# Substitutions in a nanobody against a DUF3192 protein

The starting design was a 124-residue nanobody, set with all three CDR loops against a DUF3192 domain-containing protein from Segatella buccae. Structures and effects on binding were all computed, and nothing was tested at the bench.

Target sequence, possibly a single domain: MSRFAREPVKLGMTKSEVVAKMGTPFRTDTYMEGEKHIDVLYYKENLRVGVTPYDVTTTLLFEDGILKSIKQDDKLLQENSVKVDIDKK

Starting nanobody: EVQLVESGGGLVRAGGSLRLSCAASLRIDPNRVHIMGWFRQDPGKEREFVAAISWSSGLISYPDSVKGRFTISKDNARNAVYLQMNNLKPEDTAVYYCAVQGLELGGAAVVRYWGQGTQVTVSS

Modelled complex:
Amino acid sequence: MSRFAREPVKLGMTKSEVVAKMGTPFRTDTYMEGEKHIDVLYYKENLRVGVTPYDVTTTLLFEDGILKSIKQDDKLLQENSVKVDIDKK
Amino acid sequence: EVQLVESGGGLVRAGGSLRLSCAASLRIDPNRVHIMGWFRQDPGKEREFVAAISWSSGLISYPDSVKGRFTISKDNARNAVYLQMNNLKPEDTAVYYCAVQGLELGGAAVVRYWGQGTQVTVSS
Repeated sequence: MSRFAREPVKLGMTKSEVVAKMGTPFRTDTYMEGEKHIDVLYYKENLRVGVTPYDVTTTLLFEDGILKSIKQDDKLLQENSVKVDIDKK
Repeated sequence: EVQLVESGGGLVRAGGSLRLSCAASLRIDPNRVHIMGWFRQDPGKEREFVAAISWSSGLISYPDSVKGRFTISKDNARNAVYLQMNNLKPEDTAVYYCAVQGLELGGAAVVRYWGQGTQVTVSS
């Protein structure tokens, strides 16, 4: 059981609650979908396992200020070189 | 809460092979990043990284000590990872622990869960 993470971000939280826990996102998209106000917040974090530094991007989607979706993706930390050393498929 | 169950340990002669399995009790969420893998430990020492695979991206990591001899793989349908250990050496003798690692949002900390361990003994 983790002793470091006590108050995780969960669906149903408000945007201000999430920002208080996560800090400032590196990117925000804002638009209308019909009459719904959509915000998308993007966060980057590192997860080092052994010798591999995984670069994790977390994408949070809000409808009318309420968190509706959480998605995470990982890639190699050195994505700027656009090189893939292994066949993942 | 994730529960991890290791199997496949045992006694083998140097140069032999073993295959470890680790089954997770909970379904891995495909919308989240989980890095699964193996660590090993001699009595009285810190756990040593052995192998990892990202559940979502498939990216794999090994230390030099096992590269070329050990292969990690996953089975999405069974919620399991495997460690194929070839050309085993007496120094590979240890308790092998399965682990899963992820990020808890809002805590900014790596969360890691461990299995109970399985003994691997390599005799000369």

Numbering ran sequentially along each chain. CDR1 lay along the target's strand from Ile70 to Asp74, CDR2 met its Tyr54 and Asp74, and CDR3 reached across its Leu47 to Val9 and Met22. Each variant was made from the best design so far, the reference, and compared with it.

## Isoleucine in place of Glu104

Isoleucine at CDR3 position 104 had a positive predicted effect and entered the reference. The glutamate had no steady contact, whereas isoleucine packed against target Glu7, perhaps relieving repulsion between like charges. The binder's Leu105 and Tyr113 also gained hydrogen bonds, to target Glu7 and the Phe4 backbone respectively.

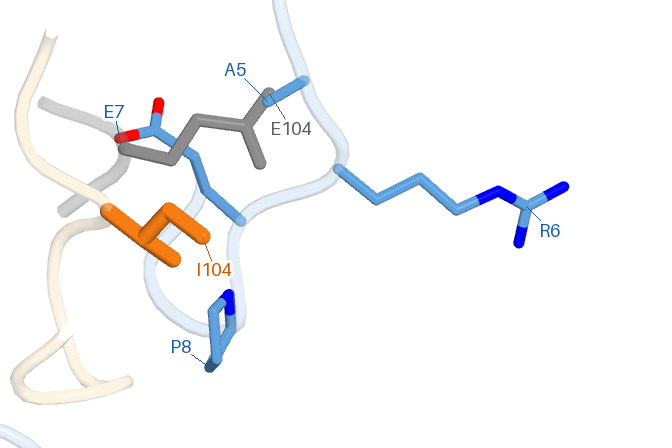
Isoleucine (orange) in place of Glu104 (gray), with target Ala5, Arg6, Glu7 and Pro8 (blue). These views use one predicted model apiece and draw its polar contacts as dashes; some don't hold up in repeat predictions, and the text doesn't count them.

## Proline in place of Leu103

With proline at CDR3 position 103, the predicted effect was strongly negative. Leucine had rested on target Glu45, Leu47 and Val56; the variant could not be placed with confidence. Lost packing or a constrained backbone may have been responsible.

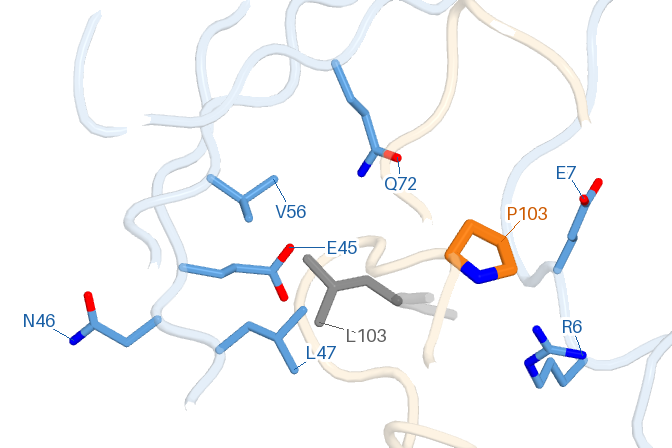
Proline in place of Leu103, near target Glu45, Leu47 and Val56.

## Asparagine in place of Arg112

The predicted effect of asparagine at CDR3 position 112 was negative. Arginine had only grazed target Arg48, and asparagine only grazed target Phe4. Next door, however, Tyr113 lost its hydrogen bond to the Phe4 backbone, suggesting an indirect cost.

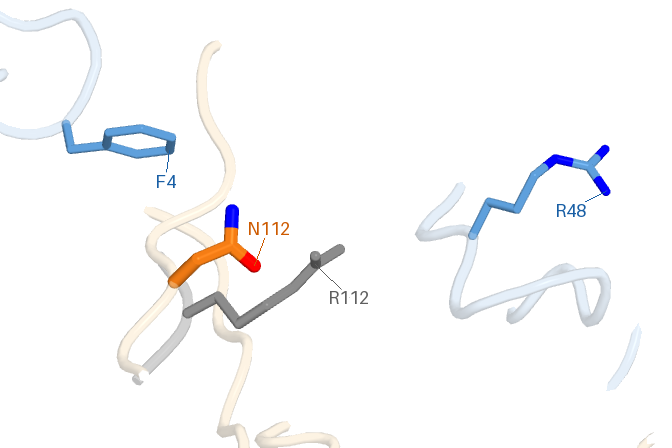
Asparagine in place of Arg112, with target Phe4 and Arg48.

## Isoleucine in place of Val33

Isoleucine at CDR1 position 33 gave a negative predicted effect. Like valine, it packed against target Val56, Gln72, Asp73 and Asp74 and bonded to Gln72 through its backbone. The contacts left the loss unexplained.

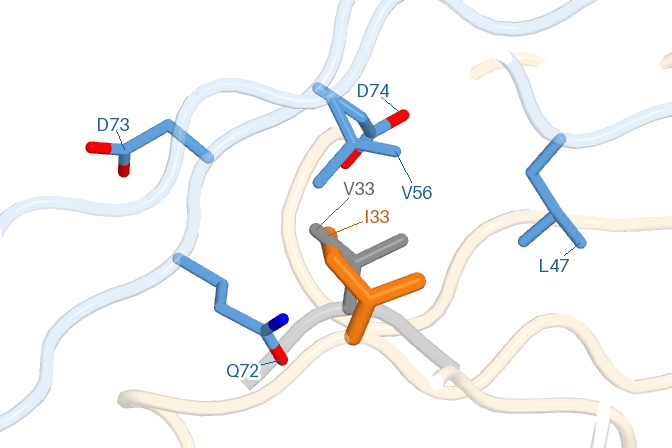
Isoleucine in place of Val33, among target Val56, Gln72, Asp73 and Asp74.

## Leucine in place of Arg32

Putting leucine at CDR1 position 32 had a strongly negative predicted effect. Arginine had formed a salt bridge with target Glu7, hydrogen-bonded to Gln72 and packed against Ile70 and Gln72. Leucine kept only the Gln72 packing. The pose shifted, and CDR3 lost contacts with Glu7, so arginine probably helped hold these target segments together.

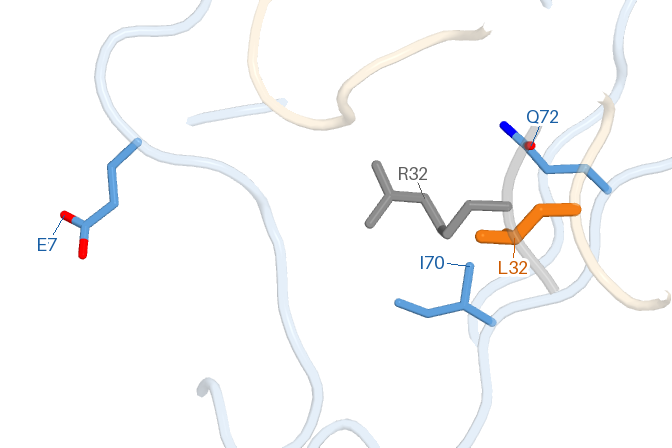
Leucine in place of Arg32, with target Glu7, Ile70 and Gln72.

## Phenylalanine in place of Gly106

For phenylalanine at CDR3 position 106, the predicted effect was sharply negative. Glycine had brushed target Pro8, Val9, Lys21 and Met22, and no reliable pose emerged with the ring. The loop may have needed glycine's small size or flexibility.

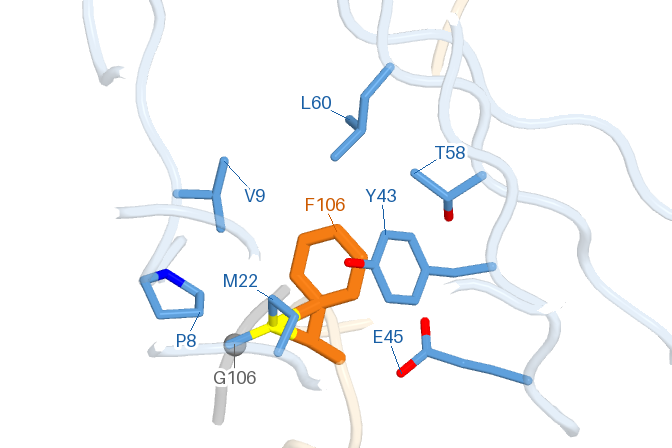
Phenylalanine in place of Gly106, near target Pro8, Val9 and Met22.

## Serine in place of Leu103

Serine at position 103 produced a large negative predicted effect. It hydrogen-bonded to target Glu45 and Gln72 but gave up leucine's packing. The binder's Arg32 lost its bond to Gln72, and Ile104 and Leu105 lost contacts with target Glu7. Polar bonds apparently could not replace the hydrophobic fit.

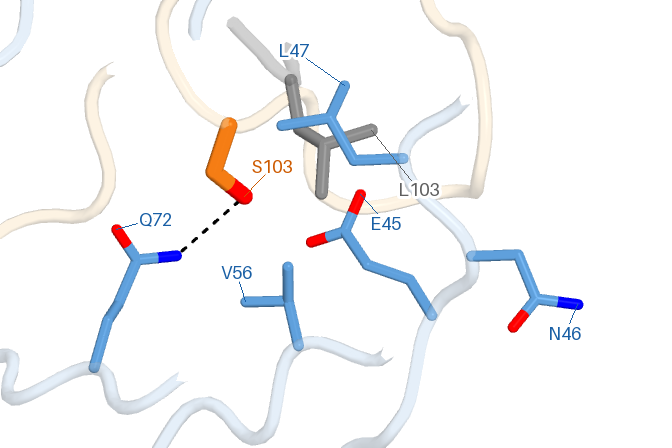
Serine in place of Leu103, with target Glu45, Leu47, Val56 and Gln72.

## Arginine in place of Ser56

The predicted effect of arginine at CDR2 position 56 was positive, and this variant became the reference. Serine had hydrogen-bonded to target Asp74. Arginine instead reached the Gln72 backbone, packed against Asp73 and formed a salt bridge with it. A long, positive side chain seemed to suit this acidic stretch.

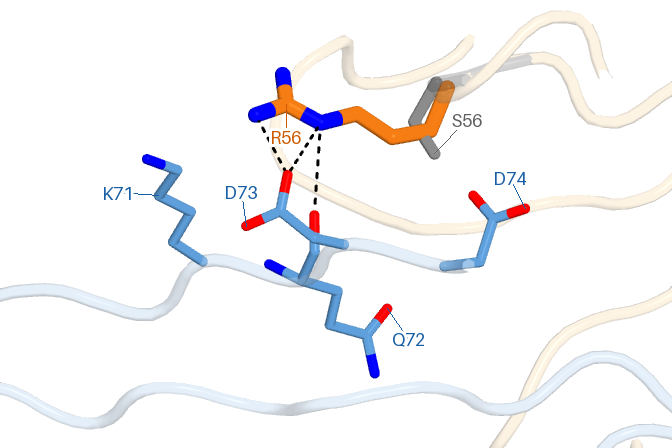
Arginine in place of Ser56, beside target Gln72, Asp73 and Asp74.

## Arginine in place of Ala108

Arginine at CDR3 position 108 was predicted to be about neutral and was not kept. Neither side chain touched the target steadily, so the charge apparently found no partner. Binder Gln101 lost its packing on target Val49 without evident cost.

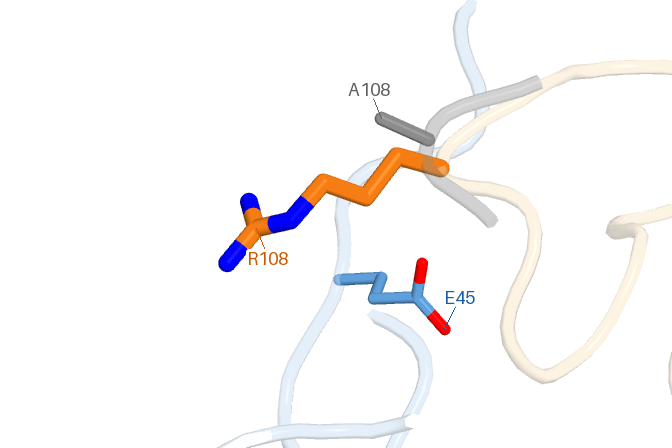
Arginine in place of Ala108, with target Glu45.

## Alanine in place of Ser54

Alanine at CDR2 position 54 had a strongly negative predicted effect. It still packed against target Tyr54 but lacked serine's hydrogen bond to target Asp74. Binder Leu59 also lost its backbone bond to Tyr54, suggesting that the hydroxyl helped position the loop.

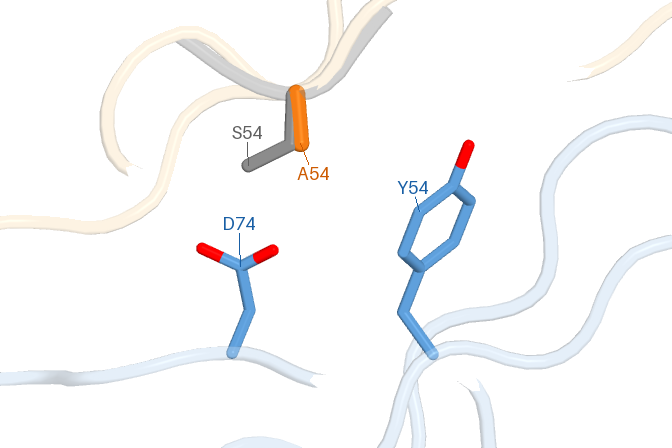
Alanine in place of Ser54, with target Tyr54 and Asp74.

## Phenylalanine in place of Ile28

With phenylalanine at CDR1 position 28, the predicted effect was positive, and the reference took on this substitution. Isoleucine had made no steady contact, while the ring packed against target Phe4, a plausible source of the gain. Framework Phe39 also reached target Val49, though binder Ser54 and Gln101 lost packing.

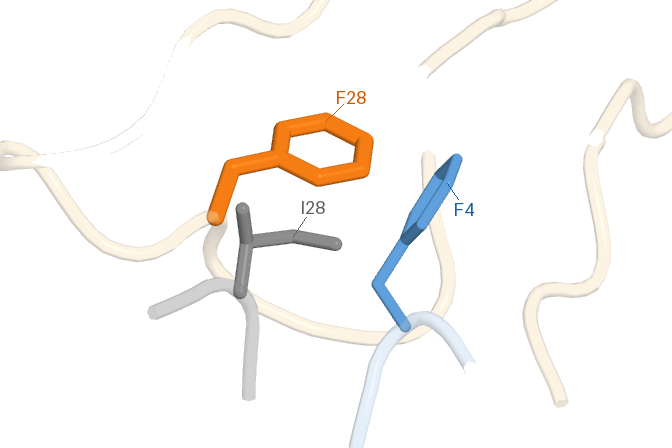
Phenylalanine in place of Ile28, beside target Phe4.

## Aspartate in place of Asn31

Aspartate at CDR1 position 31 made little predicted difference, and the reference stood. Both residues packed against target Lys71 and paired backbone to backbone with Gln72. The acid formed no salt bridge with the lysine.

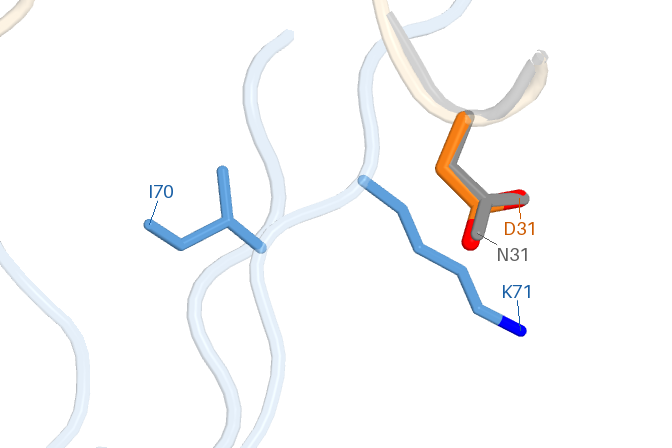
Aspartate in place of Asn31, with target Ile70 and Lys71.

## Arginine in place of Leu103

The predicted effect was negative for arginine at position 103. It made a salt bridge with target Glu45 and bonded to the Asn46 backbone, but abandoned leucine's packing on Leu47 and Val56. Binder Arg56 also lost packing on target Asp73. As with serine, polar contacts seemed a poor exchange.

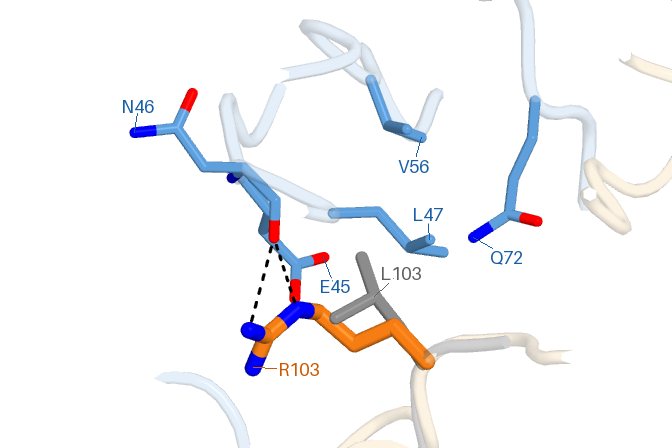
Arginine in place of Leu103, near target Glu45, Asn46, Leu47 and Val56.

## Glutamate in place of Tyr113

Glutamate at CDR3 position 113 brought a negative predicted effect. Tyrosine had packed against target Phe4 and bonded to its backbone, whereas glutamate scarcely reached it. The binder's Phe28 lost Phe4 too, and its Leu26 lost target Ser2. The tyrosine probably steadied the target's N-terminal segment.

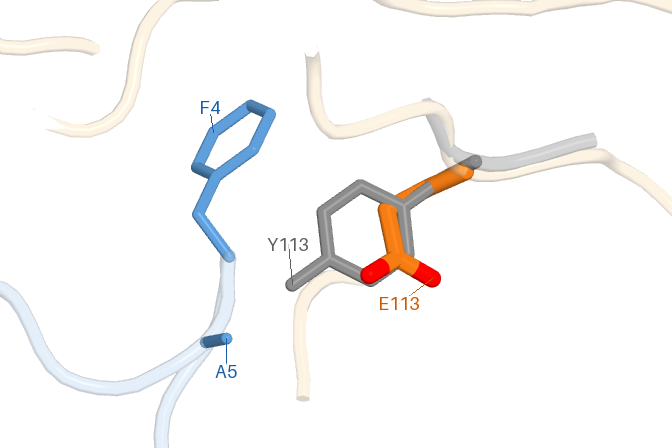
Glutamate in place of Tyr113, with target Phe4 and Ala5.

## Glutamate in place of Leu59

The predicted effect of glutamate at CDR2 position 59 was roughly neutral, leaving the reference unchanged. It kept leucine's backbone bond to target Tyr54 and packing on Leu76, but not on Lys75. Binder Ser61 lost target Thr52, while binder Ser54 and Ser57 gained contacts, perhaps in compensation.

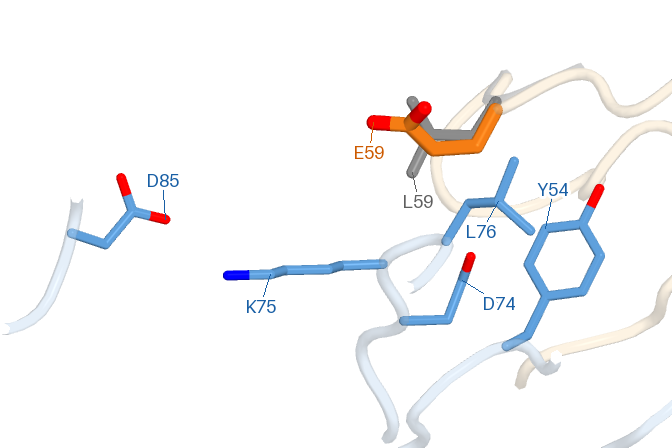
Glutamate in place of Leu59, near target Tyr54, Lys75 and Leu76.

## Glutamate in place of Asn31

Glutamate at position 31 had no appreciable predicted effect and was not retained. It preserved asparagine's packing on target Lys71 and backbone pairing with Gln72. As with aspartate, the backbone seemed to matter more than the charge.

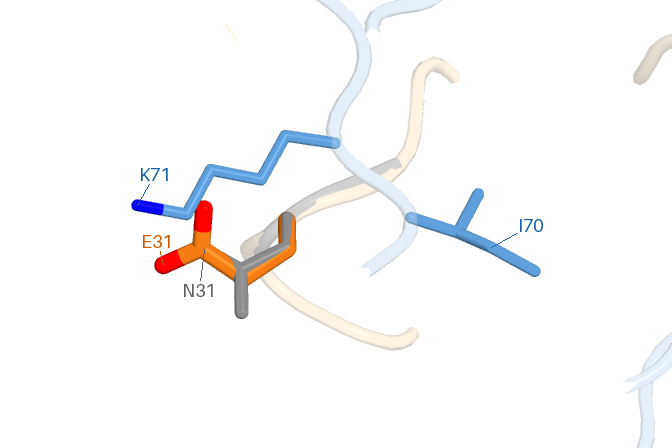
Glutamate in place of Asn31, with target Ile70 and Lys71.

## Tyrosine in place of Ala52

For tyrosine at CDR2 position 52, the predicted effect was negative. Alanine had lightly touched target Val49 and Tyr54. The ring packed against Val49, but binder Leu59 lost its backbone bond to Tyr54, possibly because the added bulk displaced the loop.

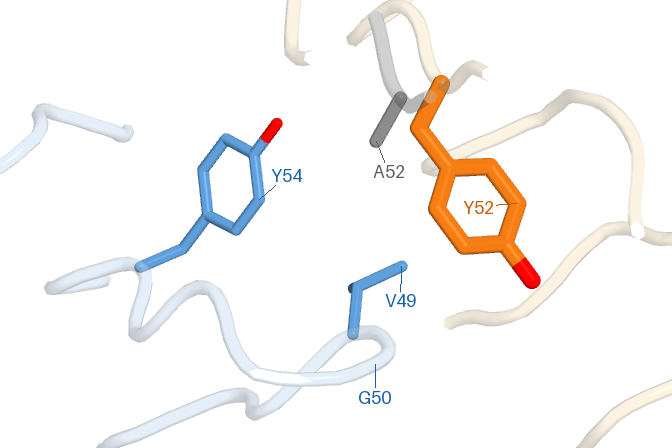
Tyrosine in place of Ala52, near target Val49, Gly50 and Tyr54.

## Leucine in place of Ser57

Leucine at CDR2 position 57 had a markedly negative predicted effect. It replaced serine's hydrogen bond to target Asp74 with mere packing, probably a poor match for a carboxylate. Binder Arg56 lost packing on target Asp73, and distant Leu105 lost its backbone pairing with target Val9.

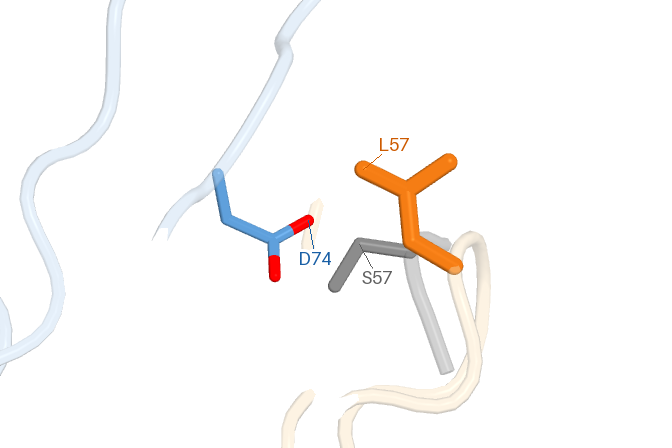
Leucine in place of Ser57, beside target Asp74.

## The resulting design

The best design carried isoleucine in place of Glu104, arginine in place of Ser56 and phenylalanine in place of Ile28. Its interface was modelled with confidence, and its predicted binding was far better than the starting design's.

Final nanobody: EVQLVESGGGLVRAGGSLRLSCAASLRFDPNRVHIMGWFRQDPGKEREFVAAISWRSGLISYPDSVKGRFTISKDNARNAVYLQMNNLKPEDTAVYYCAVQGLILGGAAVVRYWGQGTQVTVSS

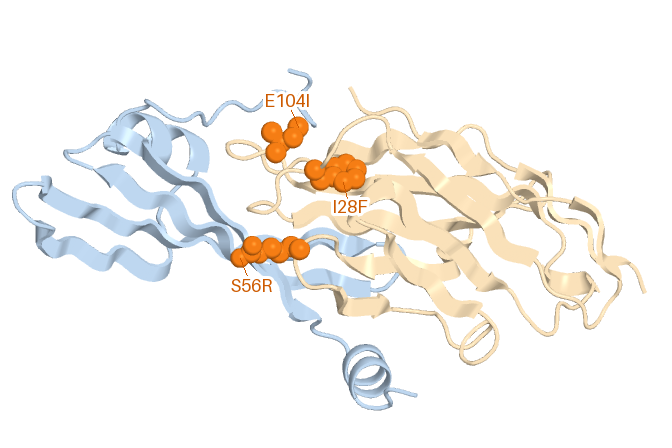
The final complex, with the target pale blue, the binder pale orange and the changed side chains as orange spheres.

## What the predictions favored

Along the target's strand from Gln72 to Asp74, the predictions favored polar partners: serines at binder positions 54 and 57 for Asp74, arginine at 56 for Asp73, and arginine at 32 linking Gln72 to Glu7. Elsewhere they favored hydrophobic packing, with leucine at 103 on target Leu47 and Val56, isoleucine at 104 against target Glu7, and aromatic rings at 28 and 113 around target Phe4. The binder's Ile35 and Leu105 also packed against the target from start to finish, but were never varied.

Binder positions 31, 59 and 108 tolerated the charges tried, without benefit. The predictions argued against added bulk at 33, 52 and 106, asparagine at 112, removing the hydroxyls that met target Asp74, and trading Leu103's packing for polar bonds.